The surface covered by the binder spans two helical stretches of the target and their neighbouring loops. One, near the N-terminus, carries a methionine among charged side chains, and the other presents two prolines and a phenylalanine. The target is an Rrf2 family transcriptional regulator from a Chloroflexota bacterium, possibly a single domain of it, and the binder is an 89-residue minibinder. Every structure and binding verdict here came from computation, not experiment.

Target sequence: MRMRFSMKTEYGVRAALELAGNAGRGALQSGEIARRQGIPGPFLDQVLMTLRRAGLVSSTRGPHGGHELARRPDQIRLDQVIACLEGNGLRSRQEDGAGAGDSQVLAQVTERAEQAAREVFASHTLADCLRLRRAESRVFHGIFHSAPANRKDA

Starting binder: MSEEERREALIKRLEEILKEFEEAEDEEDEDKAMKSLAFAVAEAIEAGGDYSPDVRALLKKLFQLLAEGAPAEDIIEALKELIEALKKE

Predicted structure:
Amino acid sequence: MRMRFSMKTEYGVRAALELAGNAGRGALQSGEIARRQGIPGPFLDQVLMTLRRAGLVSSTRGPHGGHELARRPDQIRLDQVIACLEGNGLRSRQEDGAGAGDSQVLAQVTERAEQAAREVFASHTLADCLRLRRAESRVFHGIFHSAPANRKDA
Amino acid sequence: MSEEERREALIKRLEEILKEFEEAEDEEDEDKAMKSLAFAVAEAIEAGGDYSPDVRALLKKLFQLLAEGAPAEDIIEALKELIEALKKE
């Protein structure tokens, strides 16, 4: 229950998976991604800009333009997507500065836990995530604990 | 829908969402309220400039707090400010 991502990260991973599922079928416009994933438009725009700046999404203007992954789904790891959306992956906050010795021990152990989680995310590509989604998405549901009532499926 | 009708509808929706926050008993309830708020804020921003500069600033503040994953306390405070500002118009 301690693994909570920001709304930006949740929406960003879902947008990346939508693009991954559409790989090889051309670019998707942001409105279509928003409809399929139930993401409010302004939040999706911010997410796509972040993903584009990180080199994970390519965008093309024009009537046939849209967004697509910059690489194949099997070449993009989940930790890469999370890291650019959270700024420092799962790092919840920077250190508050110098603390007592026991506070530093807790911070050190916390850092190890965050690194272990990051390694798990690094072991999954977007292609792996699509396979998990097709198999009822039990792992994906557990990680994000999505609220299905607010989602619009395209 | 007239500008006045749109404003009244937004106030009503935001008050309902505030009540959802206040009645939330767990993280799942809180998450539902957060996502309902995100949609309401996004719709208000996309509806454009019928709102005063103060209301628009509060909409942007609330949008950023939601996007960043701010604590619920901060989001609730900003939501209350937005509702009050809308009622003054």

In the starting model, the binder's second helix supplied most of the interface. Its Asp31 and Lys35 formed salt bridges with target Arg4 and Glu10, respectively. Further along, its Ala38 lay against target Met7 and Phe43, its Phe39 against target Gly38 and Pro40, and its Ala42 and Glu46 against target Pro42. From the binder's third helix, Phe63, Leu66 and Ala67 gathered around target Phe43. Each candidate was made from the parent sequence, meaning the best design up to that point, and compared with it.

## Candidate 1: E28D/K35Y

Our model suggested that E28D/K35Y enhanced recognition of the target. On the binder's second helix, Lys35 had paired with target Glu10 but also sat near the like charge of target Arg14. Tyr35 instead rested against target Met7 and Tyr11, which offer an aromatic ring nonpolar surface. Binder Asp28 formed a salt bridge with target Arg2, where Glu28 had lacked a consistent partner. Better packing, relief of repulsion or the new charge pair could each have helped. Both mutations were carried forward.

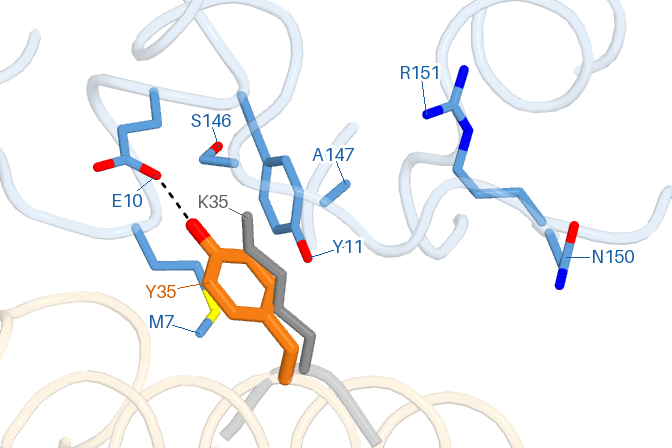
K35Y near target Met7, Glu10 and Tyr11, with the old side chain in gray, the new one in orange and target residues in blue. These views use one predicted model apiece and draw its polar contacts as dashes; the text counts only contacts that most of the models share.

## Candidate 2: D31S/E46M/F63L/A67E

The D31S/E46M/F63L/A67E variant, set against the parent sequence, was predicted to be a far weaker binder. Binder Asp31 had paired with target Arg4, while binder Glu46, Phe63 and Ala67 had covered the patch formed by target Pro42 and Phe43. The variant could not be placed reliably, so its contacts were unknown. Removing a salt bridge and putting a carboxylate beside a phenyl ring were both plausible costs, but no mutation could be singled out. None was kept.

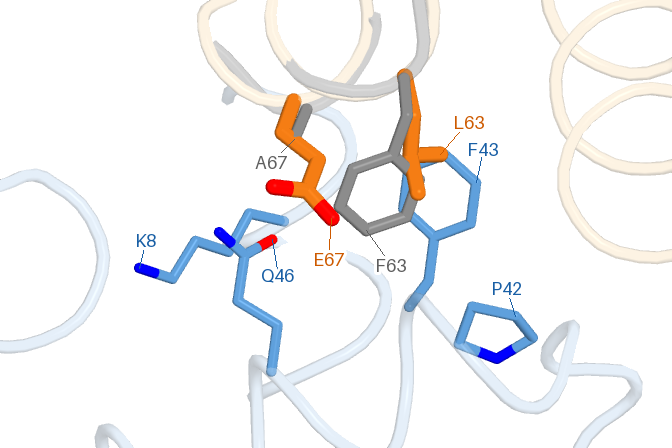
A67E and F63L, overlaid on the earlier design's pose, near target Lys8, Pro42, Phe43 and Gln46.

## Candidate 3: Y35I

The binder was altered by Y35I, and its predicted grip on the target was greatly loosened. Binder Tyr35 had lain against target Met7 and Tyr11, whereas the isoleucine variant found no dependable binding arrangement. Hydrophobicity alone was apparently insufficient, perhaps because a short, branched side chain cannot match the reach and flat face of the ring. Tyrosine stayed.

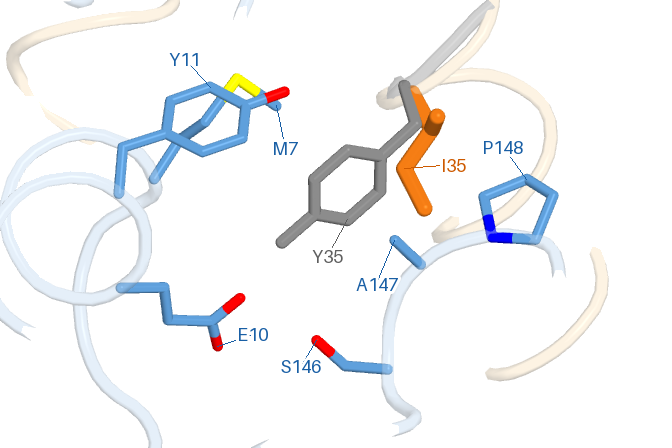
Y35I, overlaid on the earlier design's pose, near target Met7, Glu10 and Tyr11.

## Candidate 4: A38M/A67P

The computed binding call for A38M/A67P was a large loss. Both binder alanines had touched target Phe43, with Ala38 also meeting target Met7, and the variant's placement was too uncertain to assign new contacts. Methionine may have overfilled a space suited to a methyl group, or proline may have distorted the binder's third helix. The two effects could not be separated, and both mutations were dropped.

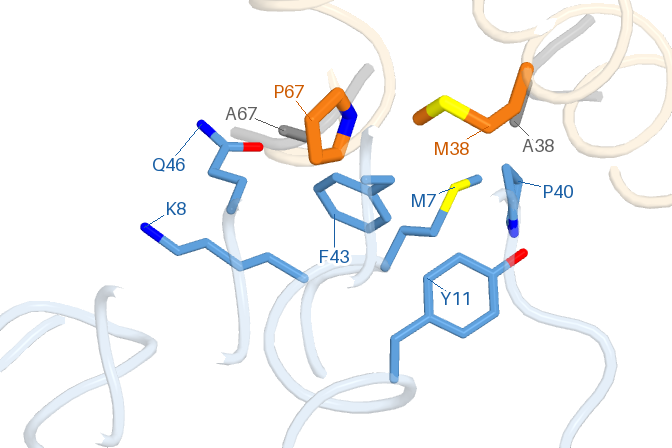
A67P and A38M among target Met7, Lys8, Pro40 and Phe43.

## Candidate 5: A42G

Once the binder acquired A42G, the complex was predicted to be more stable. Ala42, on the binder's second helix, had pressed against target Pro40 and Pro42. Glycine only grazed them, but binder Ile45, a turn further along, now settled against target Pro42. Glycine usually costs a helix some stability, yet removing the methyl group may have let this one seat better over the rigid proline rings. A42G joined the parent sequence.

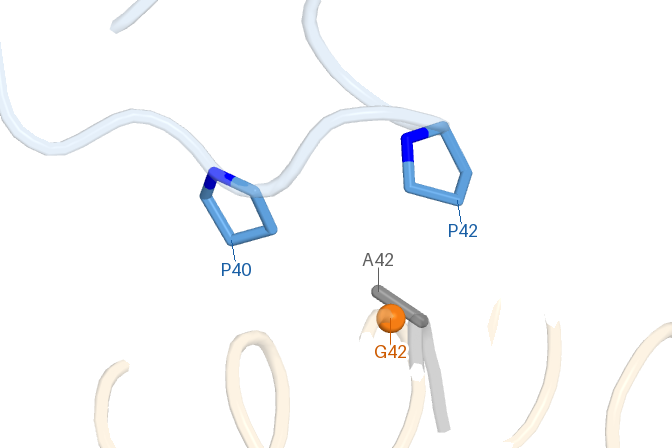
A42G facing target Pro40 and Pro42.

## Candidate 6: I45F

Our model suggested that I45F severely hindered recognition of the target. Binder residue 45 contacted target Pro42 as either isoleucine or phenylalanine, so the contacts did not explain the drop. The larger ring may have fitted poorly where the binder's helix approached the proline. Isoleucine was retained.

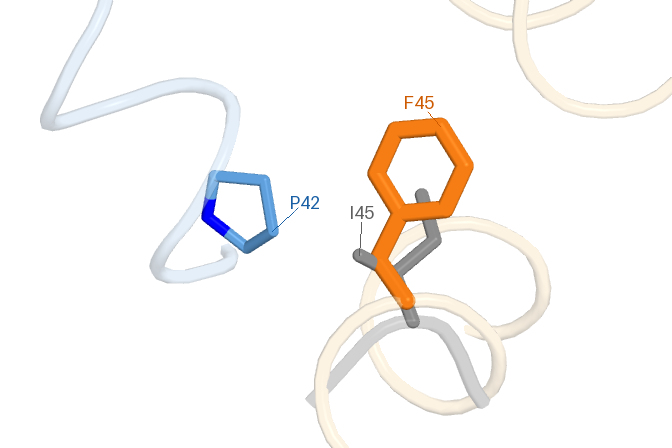
I45F beside target Pro42.

## Candidate 7: F39W/I45V/E46N/F63L

Compared with the parent sequence, F39W/I45V/E46N/F63L was a much weaker binder in the prediction. Binder Trp39 still covered target Gly38, Ile39 and Pro40, and binder Val45 and Asn46 still met target Pro42. Binder Leu63 kept target Pro42 and Phe43 but lost the phenylalanine's contact with target Gln46, and binder Leu66 parted from target Met7. Shortening several side chains around one proline may have thinned the packing, although the individual contributions were unresolved. The candidate was set aside.

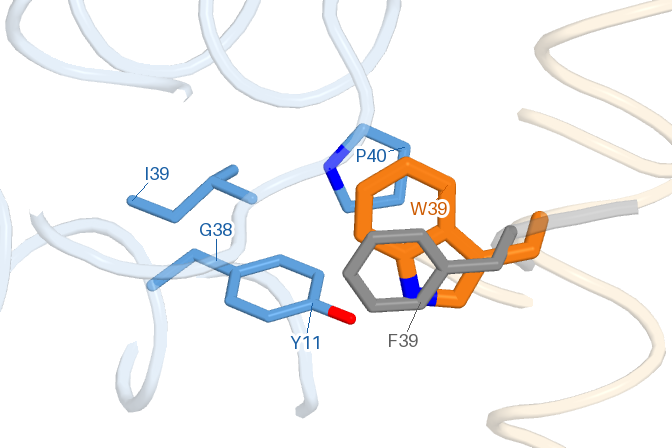
F39W near target Tyr11, Gly38, Ile39 and Pro40.

## Candidate 8: Y35W

The binder received Y35W, and its modelled hold on the target slackened sharply. Tryptophan touched target Met7, Glu10 and Tyr11, just as tyrosine did in the parent sequence, but binder Phe39 lost contact with target Ile39. The bulkier indole may have nudged the second helix, though so small a contact change hardly accounted for the size of the loss. Tyrosine again stayed.

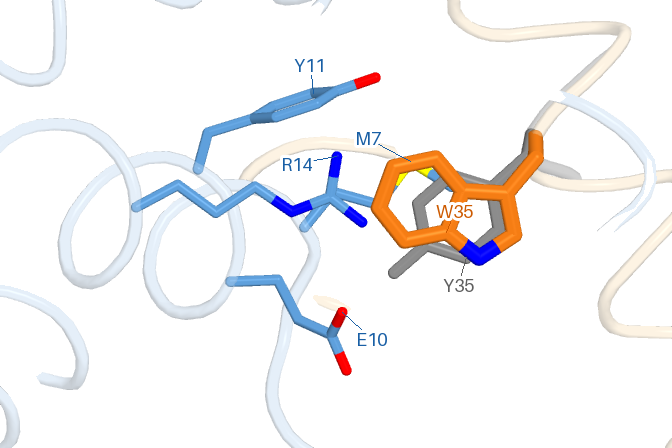
Y35W near target Met7, Glu10, Tyr11 and Arg14, with the old binder overlaid on the new pose.

## Candidate 9: D28L/M34I

For D28L/M34I, the predicted effect on binding was a loss. Binder Asp28 had formed a salt bridge with target Arg2, and leucine found no lasting contact in its place. Binder Met34 had only brushed target Met7, while Ile34 brushed both that residue and target Arg4. A new salt bridge between binder Glu30 and target Arg4 evidently did not compensate. Losing an acid beside the target's basic N-terminus was a reasonable explanation, but M34I could also have contributed. Neither was kept.

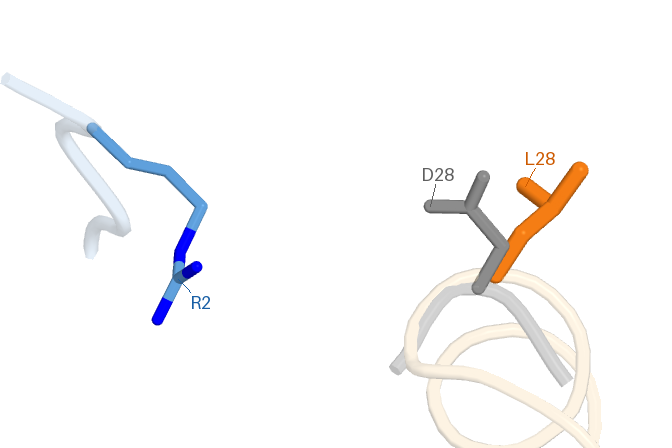
D28L near target Arg2.

## Candidate 10: I45V

With I45V in the binder, the complex was expected to be less stable. Valine still touched target Pro42 but, being one carbon smaller, probably covered it less fully. Together with the phenylalanine result, this suggested a narrow size preference at binder position 45. It also made I45V a likely contributor to the loss in candidate 7. The parent sequence was unchanged.

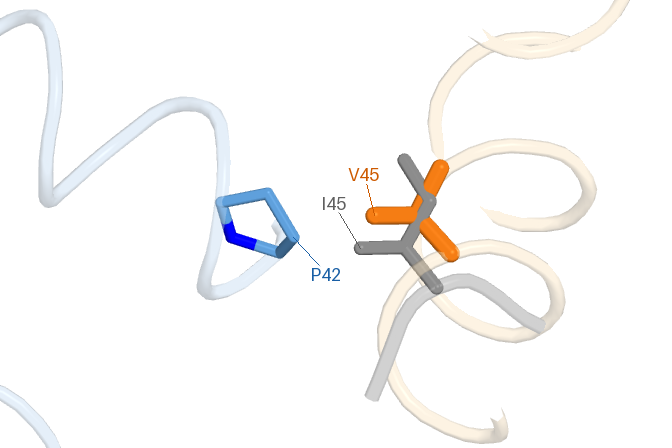
I45V against target Pro42.

## Candidate 11: A67M

According to our model, A67M improved recognition of the target. Ala67, on the binder's third helix, had touched target Phe43 and shared a backbone hydrogen bond with target Lys8. Methionine lacked that bond but lay against target Lys8, Phe43 and Gln46. Its long, flexible side chain presumably filled space that alanine left open, outweighing both the missing bond and a lost contact between binder Phe39 and target Ile39. A67M was carried forward.

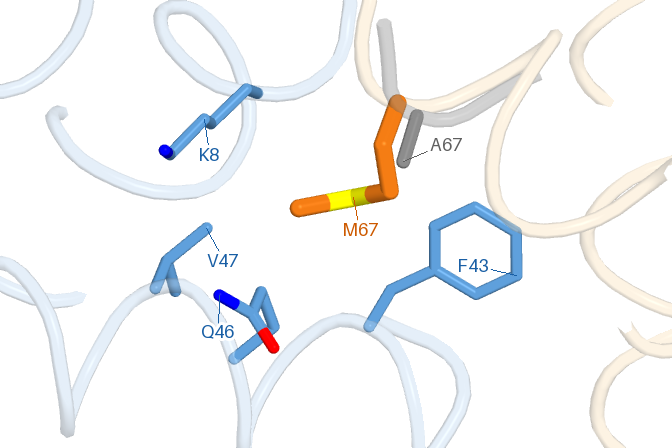
A67M among target Lys8, Phe43, Gln46 and Val47.

## Candidate 12: D31Y/F39R

The D31Y/F39R variant was predicted to bind about as well as the parent sequence. Binder Tyr31 lay against target Arg4 in place of the aspartate's salt bridge, and binder Glu27 lost its packing against that arginine. Binder Arg39 only skimmed target Pro40, whereas Phe39 had covered target Gly38 and Pro40. An aromatic ring can pair favorably with arginine, which may have offset some losses, but the contacts did not clearly explain the even result. The mutations were not adopted.

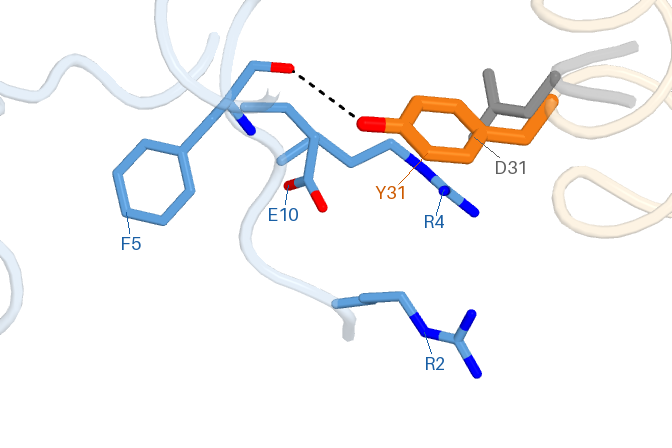
D31Y near target Arg2, Arg4, Phe5 and Glu10.

## Candidate 13: D31Y/M67Q

The binder was changed by D31Y/M67Q, which loosened its computed grip. Binder Tyr31 again traded a salt bridge for packing against target Arg4, and binder Glu27 again lost its own packing there. Binder Gln67 reached target Lys8, Phe43 and Gln46, as methionine had. Because D31Y had appeared in a neutral pairing, suspicion fell on the polar amide beside the target's phenyl ring, although neither mutation was tested alone. Both were discarded.

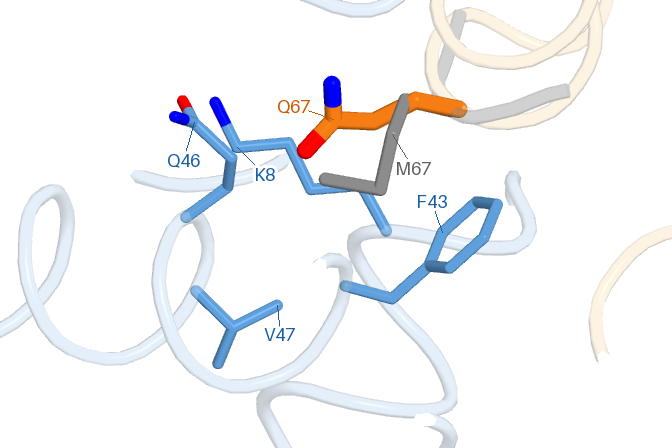
M67Q among target Lys8, Phe43, Gln46 and Val47.

## Candidate 14: E27K/Y35G

The modelled binding verdict on E27K/Y35G was a heavy loss. Binder Glu27 had lain against target Arg4 and formed a salt bridge with it, whereas lysine brought a like charge close. Binder Gly35 retained none of the tyrosine's contacts with target Met7, Glu10 and Tyr11. Charge repulsion and an uncovered patch were both likely penalties, in unknown proportion. The parent sequence stood.

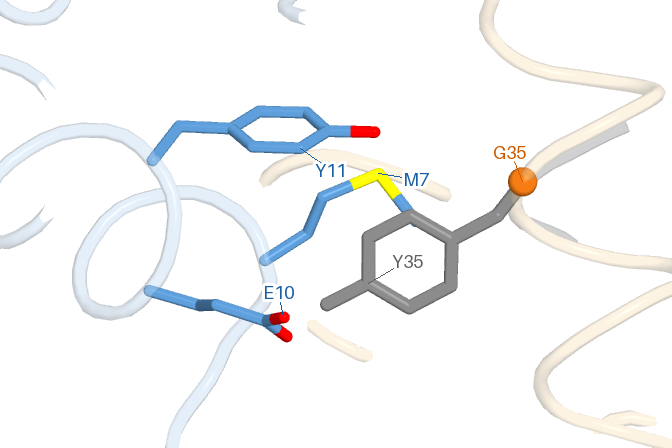
Y35G facing target Met7, Glu10 and Tyr11.

## Candidate 15: D26T/D31E/F63V/M67L

When the binder took on D26T/D31E/F63V/M67L, the complex was predicted to become more stable. Binder position 26, in a loop, had no regular target contact before or after, and binder Glu31 preserved the salt bridge with target Arg4.

More changed on the third helix. Binder Val63 kept target Phe43 but gave up target Pro42 and Gln46, while binder Gln64 gained a hydrogen bond to that glutamine. Binder Leu67 held all of methionine's partners, added target Met7 and restored the backbone hydrogen bond with target Lys8. This suggested a closer fit of the helix, though no single mutation could be credited. All four entered the parent sequence.

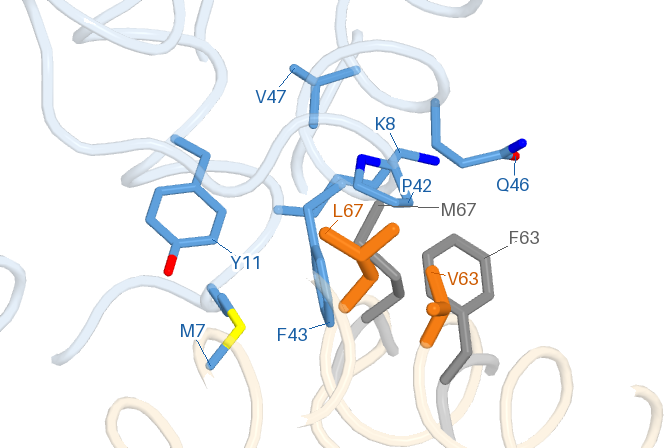
M67L and F63V near target Met7, Lys8, Pro42, Phe43 and Gln46.

## Candidate 16: F39W

Our model suggested that F39W had little effect on recognition of the target. Binder Trp39 kept the phenylalanine's contacts with target Gly38 and Pro40 and added target Ile39. This target loop seemed to accommodate a larger ring without rewarding it, which also made F39W an unlikely cause of the loss in candidate 7. Phenylalanine was retained.

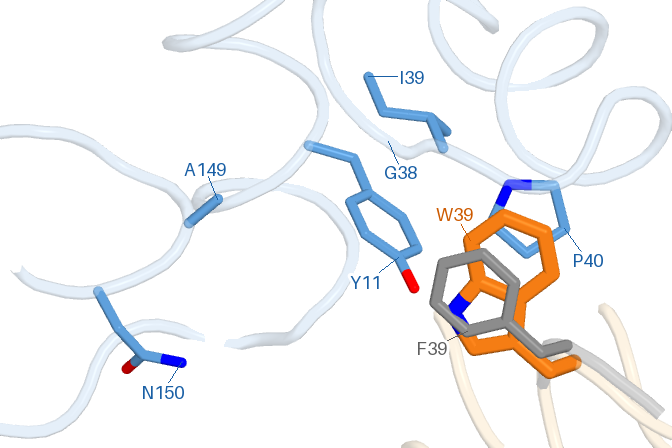
F39W alongside target Tyr11, Gly38, Ile39 and Pro40.

## Candidate 17: V63K

Set against the parent sequence, the V63K variant was computed to be a roughly equivalent binder. Binder Lys63 kept valine's contact with target Phe43, reached target Pro42 and formed a hydrogen bond with target Gln46. Elsewhere, binder Val41 gained contact with target Phe43, while binder Leu67 lost target Met7. Lysine's hydrocarbon stem can stand in for a nonpolar side chain, and the gains and losses may have cancelled. Valine stayed.

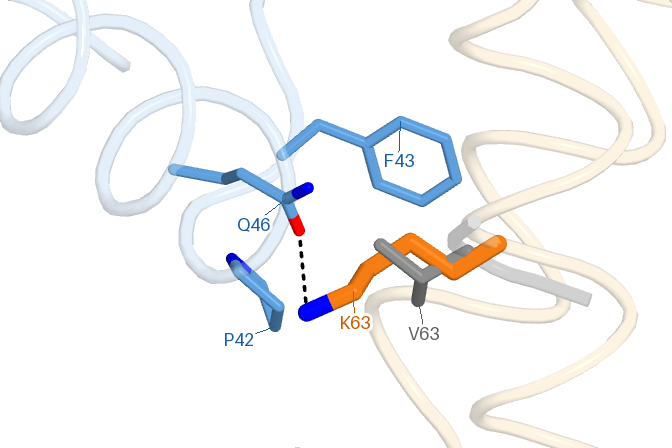
V63K near target Pro42, Phe43 and Gln46.

## The resulting design and what the target favors

The best design was candidate 15, which carried D26T/E28D/D31E/K35Y/A42G/F63V/A67L relative to the start. It was predicted to bind far better than the starting design, and its interface was modelled with confidence.

Final binder: MSEEERREALIKRLEEILKEFEEAETEDDEEKAMYSLAFAVGEAIEAGGDYSPDVRALLKKLVQLLLEGAPAEDIIEALKELIEALKKE

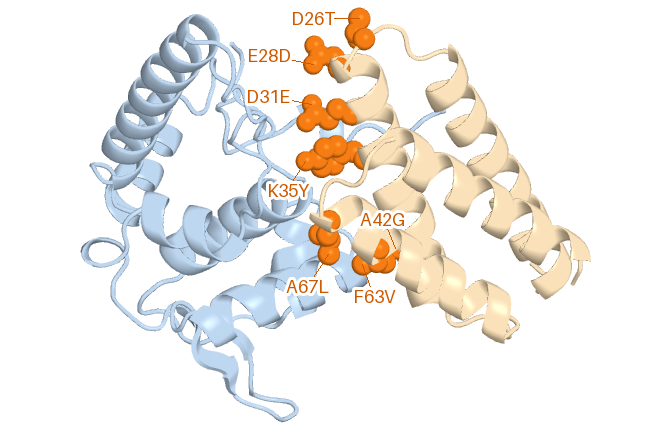
The whole final complex, with the target in pale blue, the binder in pale orange and side chains that differ from the start as orange spheres.

The predictions favored acidic side chains facing the target's basic N-terminus: in the final model, binder Glu27, Asp28 and Glu31 all paired with target Arg4. Further along the binder's second helix, they favored tyrosine at 35 against target Met7 and Tyr11, glycine over alanine at 42, and isoleucine at 45 beside Glu46 on target Pro42. Target Met7 and Phe43 formed the nonpolar centre, covered by binder Ala38, Leu66 and Leu67. A medium-sized hydrophobic side chain suited binder position 67, and binder Gln64 added a hydrogen bond to target Gln46. Binder positions 39 and 63 were more forgiving, accepting tryptophan and lysine, respectively.

The clearest binder mutations to avoid, each predicted to weaken binding on its own, were isoleucine or tryptophan at 35 and phenylalanine or valine at 45. Evidence from combined mutations also argued, less firmly, against removing the acids at 27 and 28, placing glycine at 35, enlarging Ala38, or putting proline or a polar side chain at 67. Overall, the predictions favored closely fitted side chains over the target's methionine, prolines and phenylalanine, with complementary charge at the edge.